User: The surface this nanobody covers on the YjbR protein from Actinopolymorpha is mostly loops, with a little strand and the end of a helix.

Target sequence: MTAEAPPSDDRQREELIESARIALKSAGYRSHPRVGMAGKQYGIEIPYPSLPEISVVLRCDRWDGRWVFRQTGCRPVADADDLETLIAWVKELVEPPYGIQP

Starting nanobody: EVQLVESGGGVVQPGGSLRLSCAASGFTSRYSVMYWYRQAAGIERELIASITSTGSTTYADSVKGRFTISRDNSENTMYLQMNSLRAEDTGLYYCVKRDLYVENNVIENPRYHWGQGTLVTVSS

Co-folded model of the target and the binder:
Amino acid sequence: MTAEAPPSDDRQREELIESARIALKSAGYRSHPRVGMAGKQYGIEIPYPSLPEISVVLRCDRWDGRWVFRQTGCRPVADADDLETLIAWVKELVEPPYGIQP
Amino acid sequence: EVQLVESGGGVVQPGGSLRLSCAASGFTSRYSVMYWYRQAAGIERELIASITSTGSTTYADSVKGRFTISRDNSENTMYLQMNSLRAEDTGLYYCVKRDLYVENNVIENPRYHWGQGTLVTVSS
């Protein structure tokens, strides 16, 4: 198929990133695509709501033959098409703690 | 380990004031958010105020204008000034701290710490 840089992977990644960003927006979270030196999207940046100078950054990577979202150097947080798990992970990270007894 | 100790609770008349403190001991990160929650008997826990390490605050509508959250990062202490207290403010007030460990814009595992609570009773 393509020899040097398969456009289908870059296109798949871009589509997965855009789908995730739409779902995040619907759940109330701002996000931006992260773009590499070649001008291609590689991930999603989610500003921390109450500390916007820092962000959660998730890469959209191949992991054991499937597309996932993950932080650099970390195990996947969600399969890239499992938007419900992604949103739950983001919620737990950025929202105030909920319902837990001391 | 990080420990949170609340103080300042007590019995007060309606219209009165109290100041709660939450002292955190142990190592803390550069970025953190501290929270006050309250819980009245038979009611779900309510987030009433928050303050970030950079000073940004939020308040529940029920306390806005009457309560003021503040923090002293050098003493690792957060305060809640409660004015114009009402009977419905009665409850157990909890301090919560979330430390955000950040390296190269990456938030690693957040850590949550909960205090044991301090009781506020507003009665005639």

What holds them together?

Expert: Every structure and binding outcome here comes from computation, not experiment. With each chain numbered sequentially, CDR1 and CDR2 meet the loop around target Leu51, while CDR3 reaches the helix ending at target Val94. Nanobody Tyr35 and nearby framework residues cover target Pro96 and Pro97.

User: What does tyrosine in place of Thr54 do in CDR2?

Expert: It is predicted to impair binding. Threonine rests against target Leu51, and a ring may be too bulky there, but the variant cannot be placed reliably enough to tell.

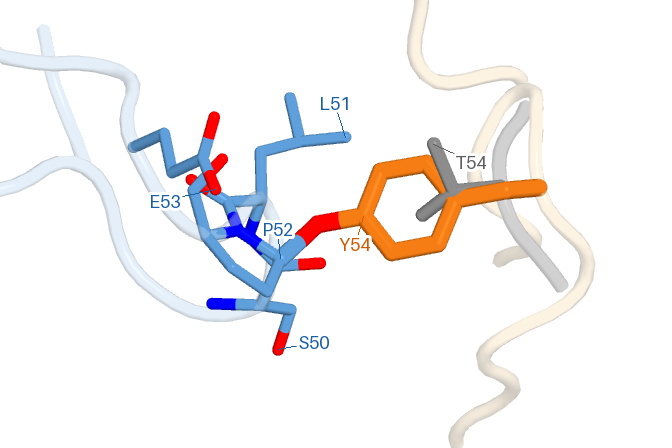
Tyrosine (orange) in place of Thr54 (gray), with target Ser50, Leu51, Pro52 and Glu53 (blue). These views use one predicted model apiece and draw its polar contacts as dashes; some don't hold up in repeat predictions, and the text doesn't count them.

User: And tyrosine in place of Glu108, in CDR3?

Expert: The modelled interface improves, and this variant becomes the parent sequence. Glutamate only grazes target Leu93, and tyrosine only grazes target Gln71 and Thr72. The gains lie nearby: nanobody Asn105 and Ile107 form backbone hydrogen bonds with target Ser55, and nanobody Val106 meets target Val57. The mutation may help CDR3 pair with that strand.

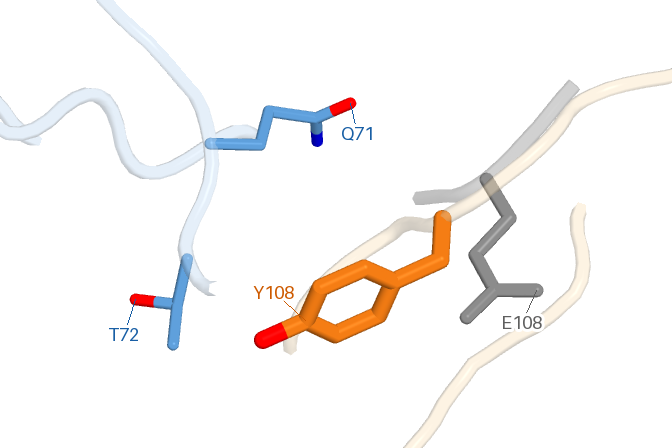
Tyrosine in place of Glu108, with target Gln71 and Thr72.

User: What about glycine in place of Ser53, in CDR2?

Expert: This is predicted to diminish binding sharply. Serine merely brushes target Leu51, yet the variant has no dependable docking arrangement. Glycine's flexibility may unsettle the loop.

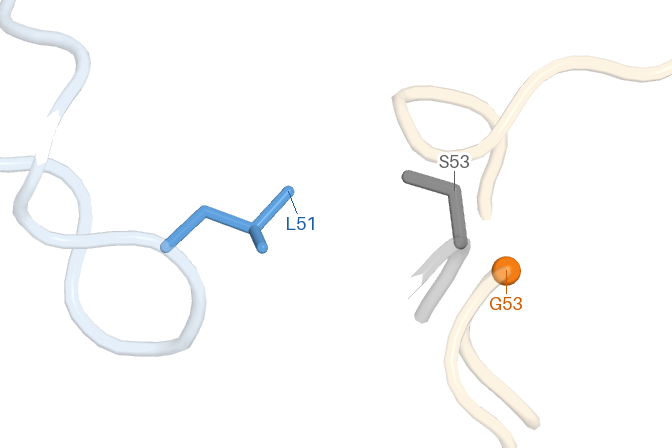
Glycine in place of Ser53, with target Leu51.

User: How does alanine in place of Arg98 fare in CDR3?

Expert: The modelled interface deteriorates severely. Arginine hydrogen-bonds to target Tyr48 and the backbone of target Leu93, Val94 and Glu95. Alanine, short and nonpolar, keeps no lasting contact.

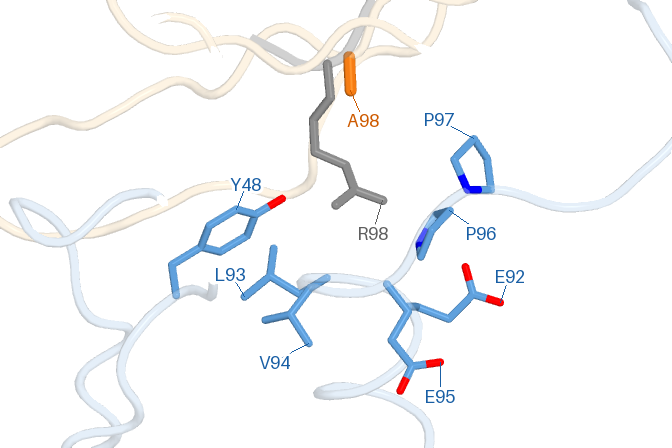
Alanine in place of Arg98, with target Tyr48 and Glu92 through Pro97.

User: And glutamine in place of Arg98?

Expert: It is predicted to impair binding greatly. Glutamine keeps the bonds to target Tyr48 and Leu93 but loses those to Val94 and Glu95. The end of a helix exposes carbonyl oxygens, which probably suit a long, positive side chain better than a neutral amide.

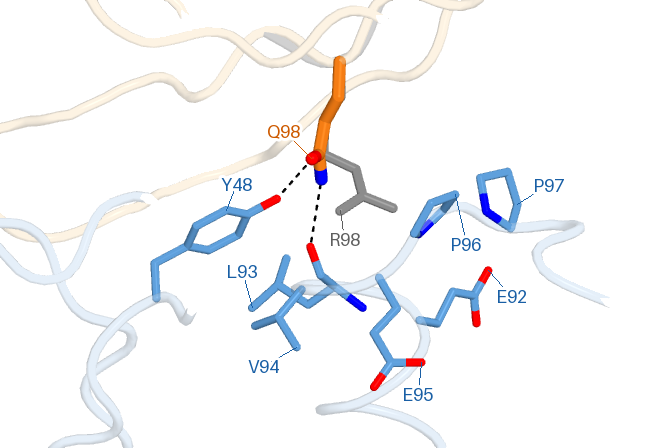
Glutamine in place of Arg98, with target Tyr48 and Glu92 through Pro97.

User: What happens with methionine in place of Ser53?

Expert: The modelled interface deteriorates. Methionine only skims target Leu51 and Glu53, while nanobody Tyr31 loses its packing against both. The larger side chain may disturb how CDR1 sits.

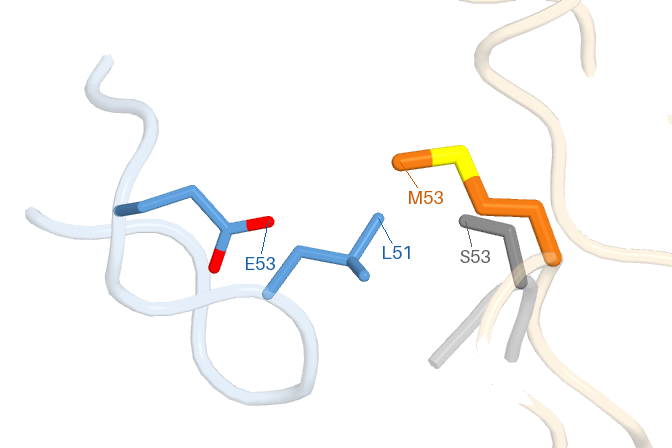
Methionine in place of Ser53, with target Leu51 and Glu53.

User: What about leucine in place of Tyr31, in CDR1?

Expert: That mutation is predicted to diminish binding. Tyrosine lies across target Leu51, Glu53 and Ile54, whereas leucine hardly reaches Ile54. Spanning this loop seems to take a broad ring.

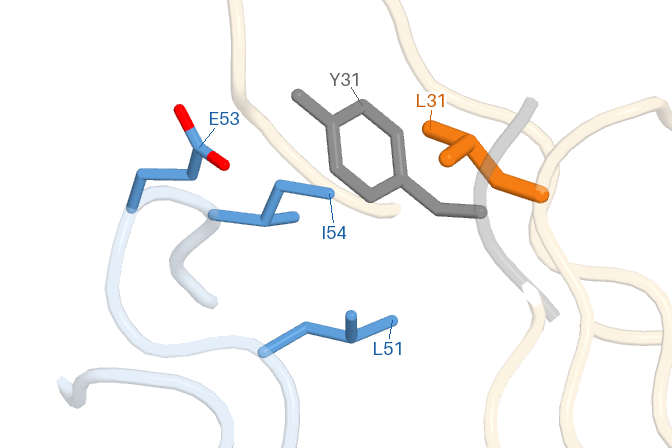
Leucine in place of Tyr31, with target Leu51, Glu53 and Ile54.

User: And next door, glycine in place of Ser32?

Expert: The modelled interface deteriorates markedly. Either residue makes only glancing contact with target Leu51. Nanobody Arg98 gains packing against target Leu93, but nanobody Tyr31 loses it against target Leu51 and Glu53, suggesting that serine helps hold CDR1 in shape.

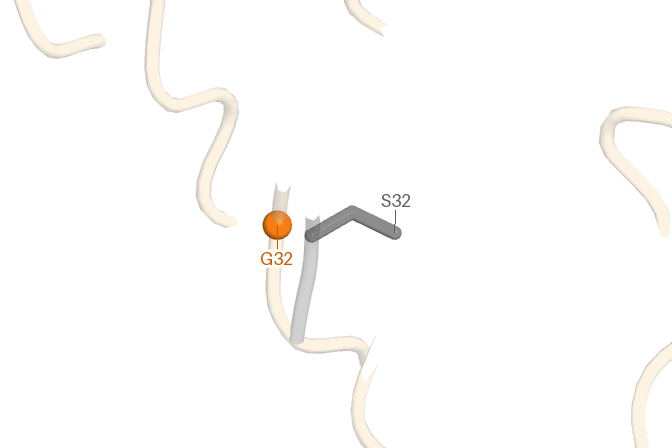
Glycine in place of Ser32, with no target residue near enough to draw.

User: What does phenylalanine in place of Tyr35 do in CDR1?

Expert: Predicted binding is essentially unchanged, so the parent sequence keeps tyrosine. Both rings sit against target Pro96 and Pro97, and the hydroxyl appears dispensable.

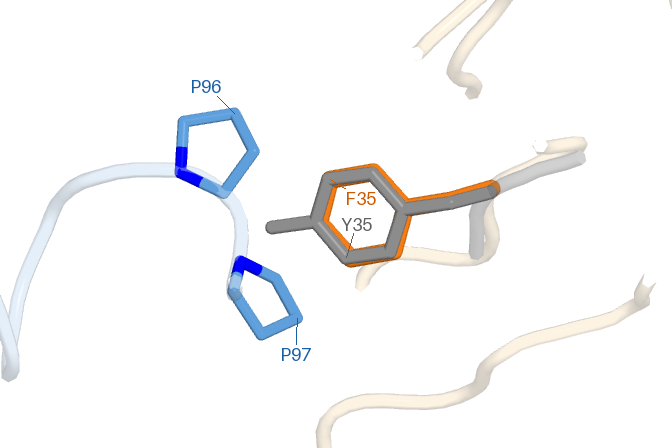
Phenylalanine in place of Tyr35, with target Pro96 and Pro97.

User: How about tyrosine in place of Leu100, in CDR3?

Expert: It is predicted to impair binding severely. Leucine nestles against target Tyr48 and Ile54. Tyrosine may overfill that space, although the variant yields no trustworthy arrangement to confirm this.

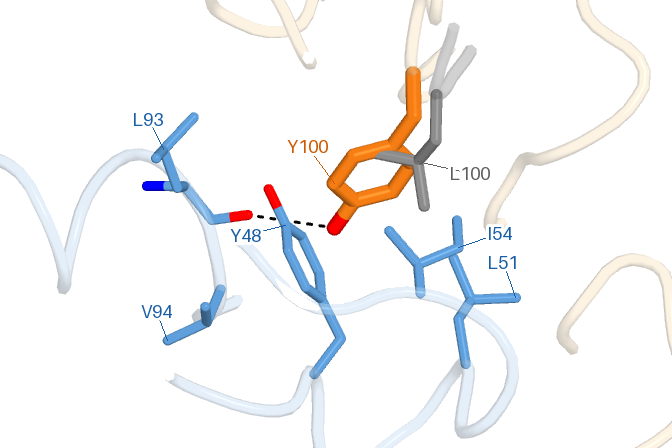
Tyrosine in place of Leu100, with target Tyr48, Leu51, Ile54, Leu93 and Val94.

User: And serine in place of Tyr108?

Expert: This is predicted to diminish binding. Tyrosine's light contacts with target Gln71 and Thr72 disappear, and serine makes no persistent ones. Since glutamate also trails tyrosine, the ring itself may matter.

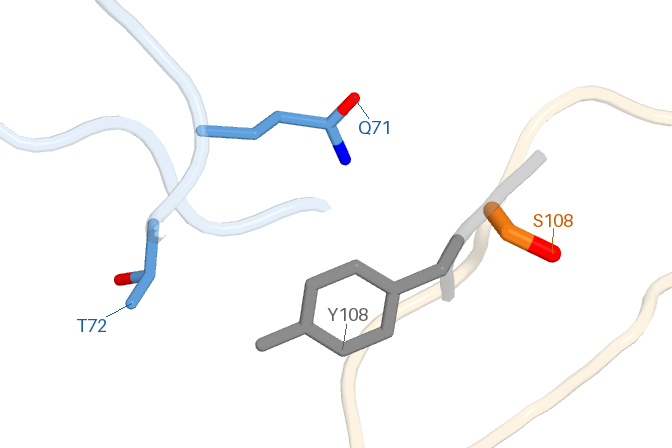
Serine in place of Tyr108, with target Gln71 and Thr72.

User: What happens with aspartate in place of Tyr101, in CDR3?

Expert: The mutation is predicted to boost binding and joins the parent sequence. Neither residue engages the target consistently, so the contacts do not explain the gain.

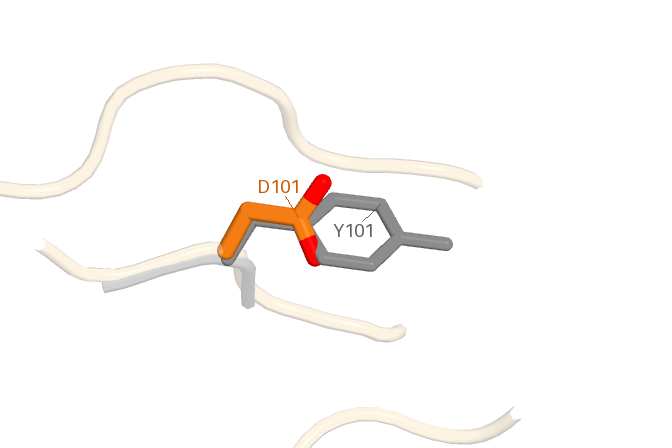
Aspartate in place of Tyr101, with no target residue near enough to draw.

User: What about lysine in place of Arg98?

Expert: It is predicted to improve binding, and the parent sequence takes it on. Lysine keeps hydrogen bonds to target Tyr48 and the backbone of target Leu93 and Glu95, dropping the one to Val94. Nanobody Tyr108 now settles against target Gln71, while nanobody Leu100 loses target Ile54. Given how alanine and glutamine fare, positive charge with enough reach probably matters more than keeping every bond.

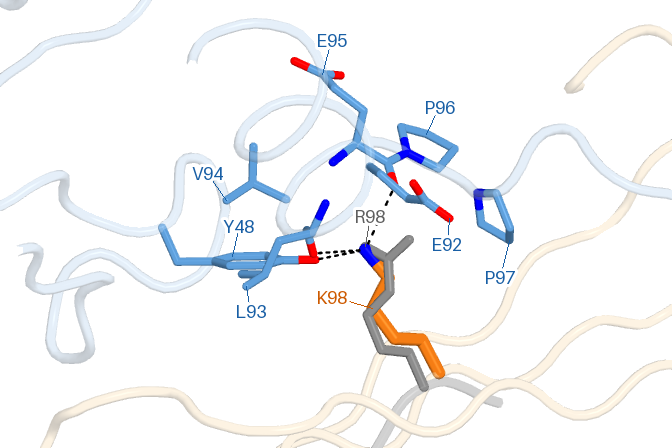
Lysine in place of Arg98, with target Tyr48 and Glu92 through Pro97.

User: And leucine in place of Tyr112, in CDR3?

Expert: Predicted binding stays about level, and tyrosine remains. Leucine preserves the packing against target Pro97 but loses the hydrogen bond to target Glu92's backbone, and nanobody Tyr108 loses its packing against target Gln71. Neither lost contact seems essential.

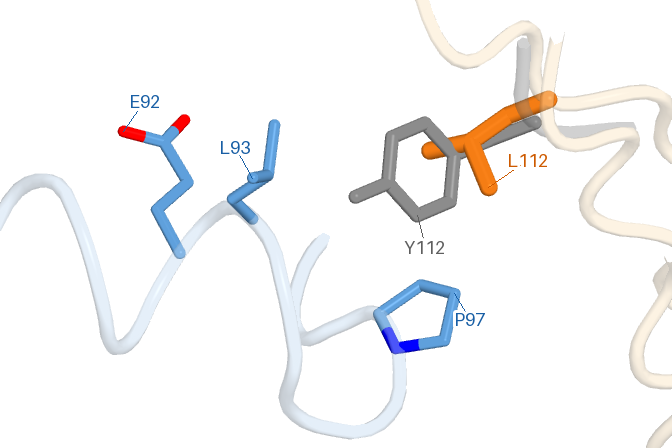
Leucine in place of Tyr112, with target Glu92, Leu93 and Pro97.

User: How does leucine in place of Val102 fare in CDR3?

Expert: The modelled interface deteriorates. Both side chains lean on target Ile54, and nanobody Leu100 and Asn105 even gain packing there, so the contacts leave the decline unexplained.

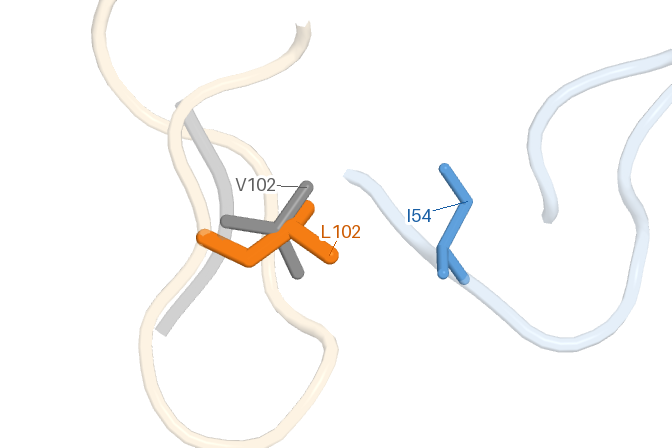
Leucine in place of Val102, with target Ile54.

User: What about isoleucine in place of Asn105, in CDR3?

Expert: It is predicted to impair binding. The backbone hydrogen bond with target Ser55 survives, so the cause is unclear. Asparagine may suit the loop's shape better than a branched, hydrophobic residue.

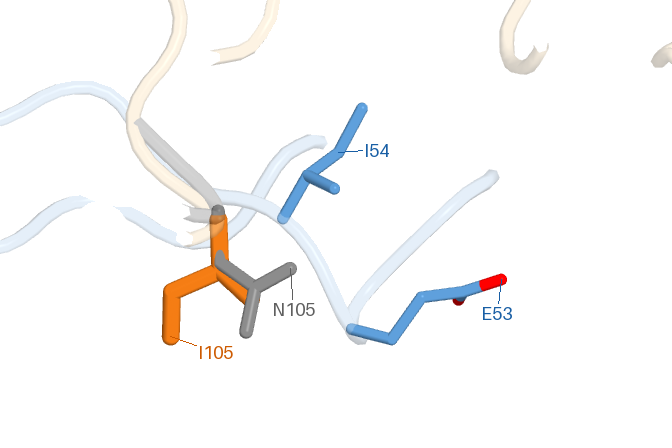
Isoleucine in place of Asn105, with target Glu53 and Ile54.

User: Which design comes out best?

Expert: The one carrying Lys98, Asp101 and Tyr108, a combination predicted to improve binding greatly over the start.

Its sequence is: EVQLVESGGGVVQPGGSLRLSCAASGFTSRYSVMYWYRQAAGIERELIASITSTGSTTYADSVKGRFTISRDNSENTMYLQMNSLRAEDTGLYYCVKKDLDVENNVIYNPRYHWGQGTLVTVSS

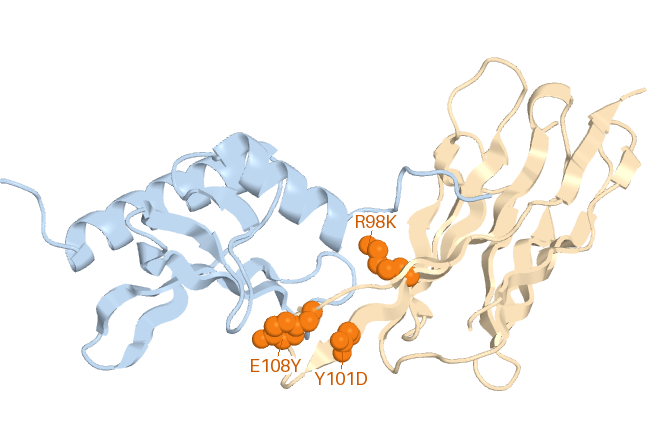
The whole final complex, with the target pale blue, the nanobody pale orange and the mutated side chains as orange spheres.

User: What does this target want from a binder?

Expert: The predictions favor a long, positive side chain at nanobody position 98, preferably lysine, bonding to target Tyr48 and the backbone at the helix end. They also favor pairing the backbone of nanobody Asn105 and Ile107 with target Ser55, with tyrosine at nanobody position 108 and, for unclear reasons, aspartate at 101.

Packing carries much of the rest. The loop around target Leu51 suits nanobody Tyr31, while the target's prolines accept tyrosine or phenylalanine at nanobody position 35 and tyrosine or leucine at 112.

In the nanobody, the predictions argue against glycine at 32 or 53, alanine or glutamine at 98, isoleucine at 105, and added bulk at 53, 54, 100 or 102.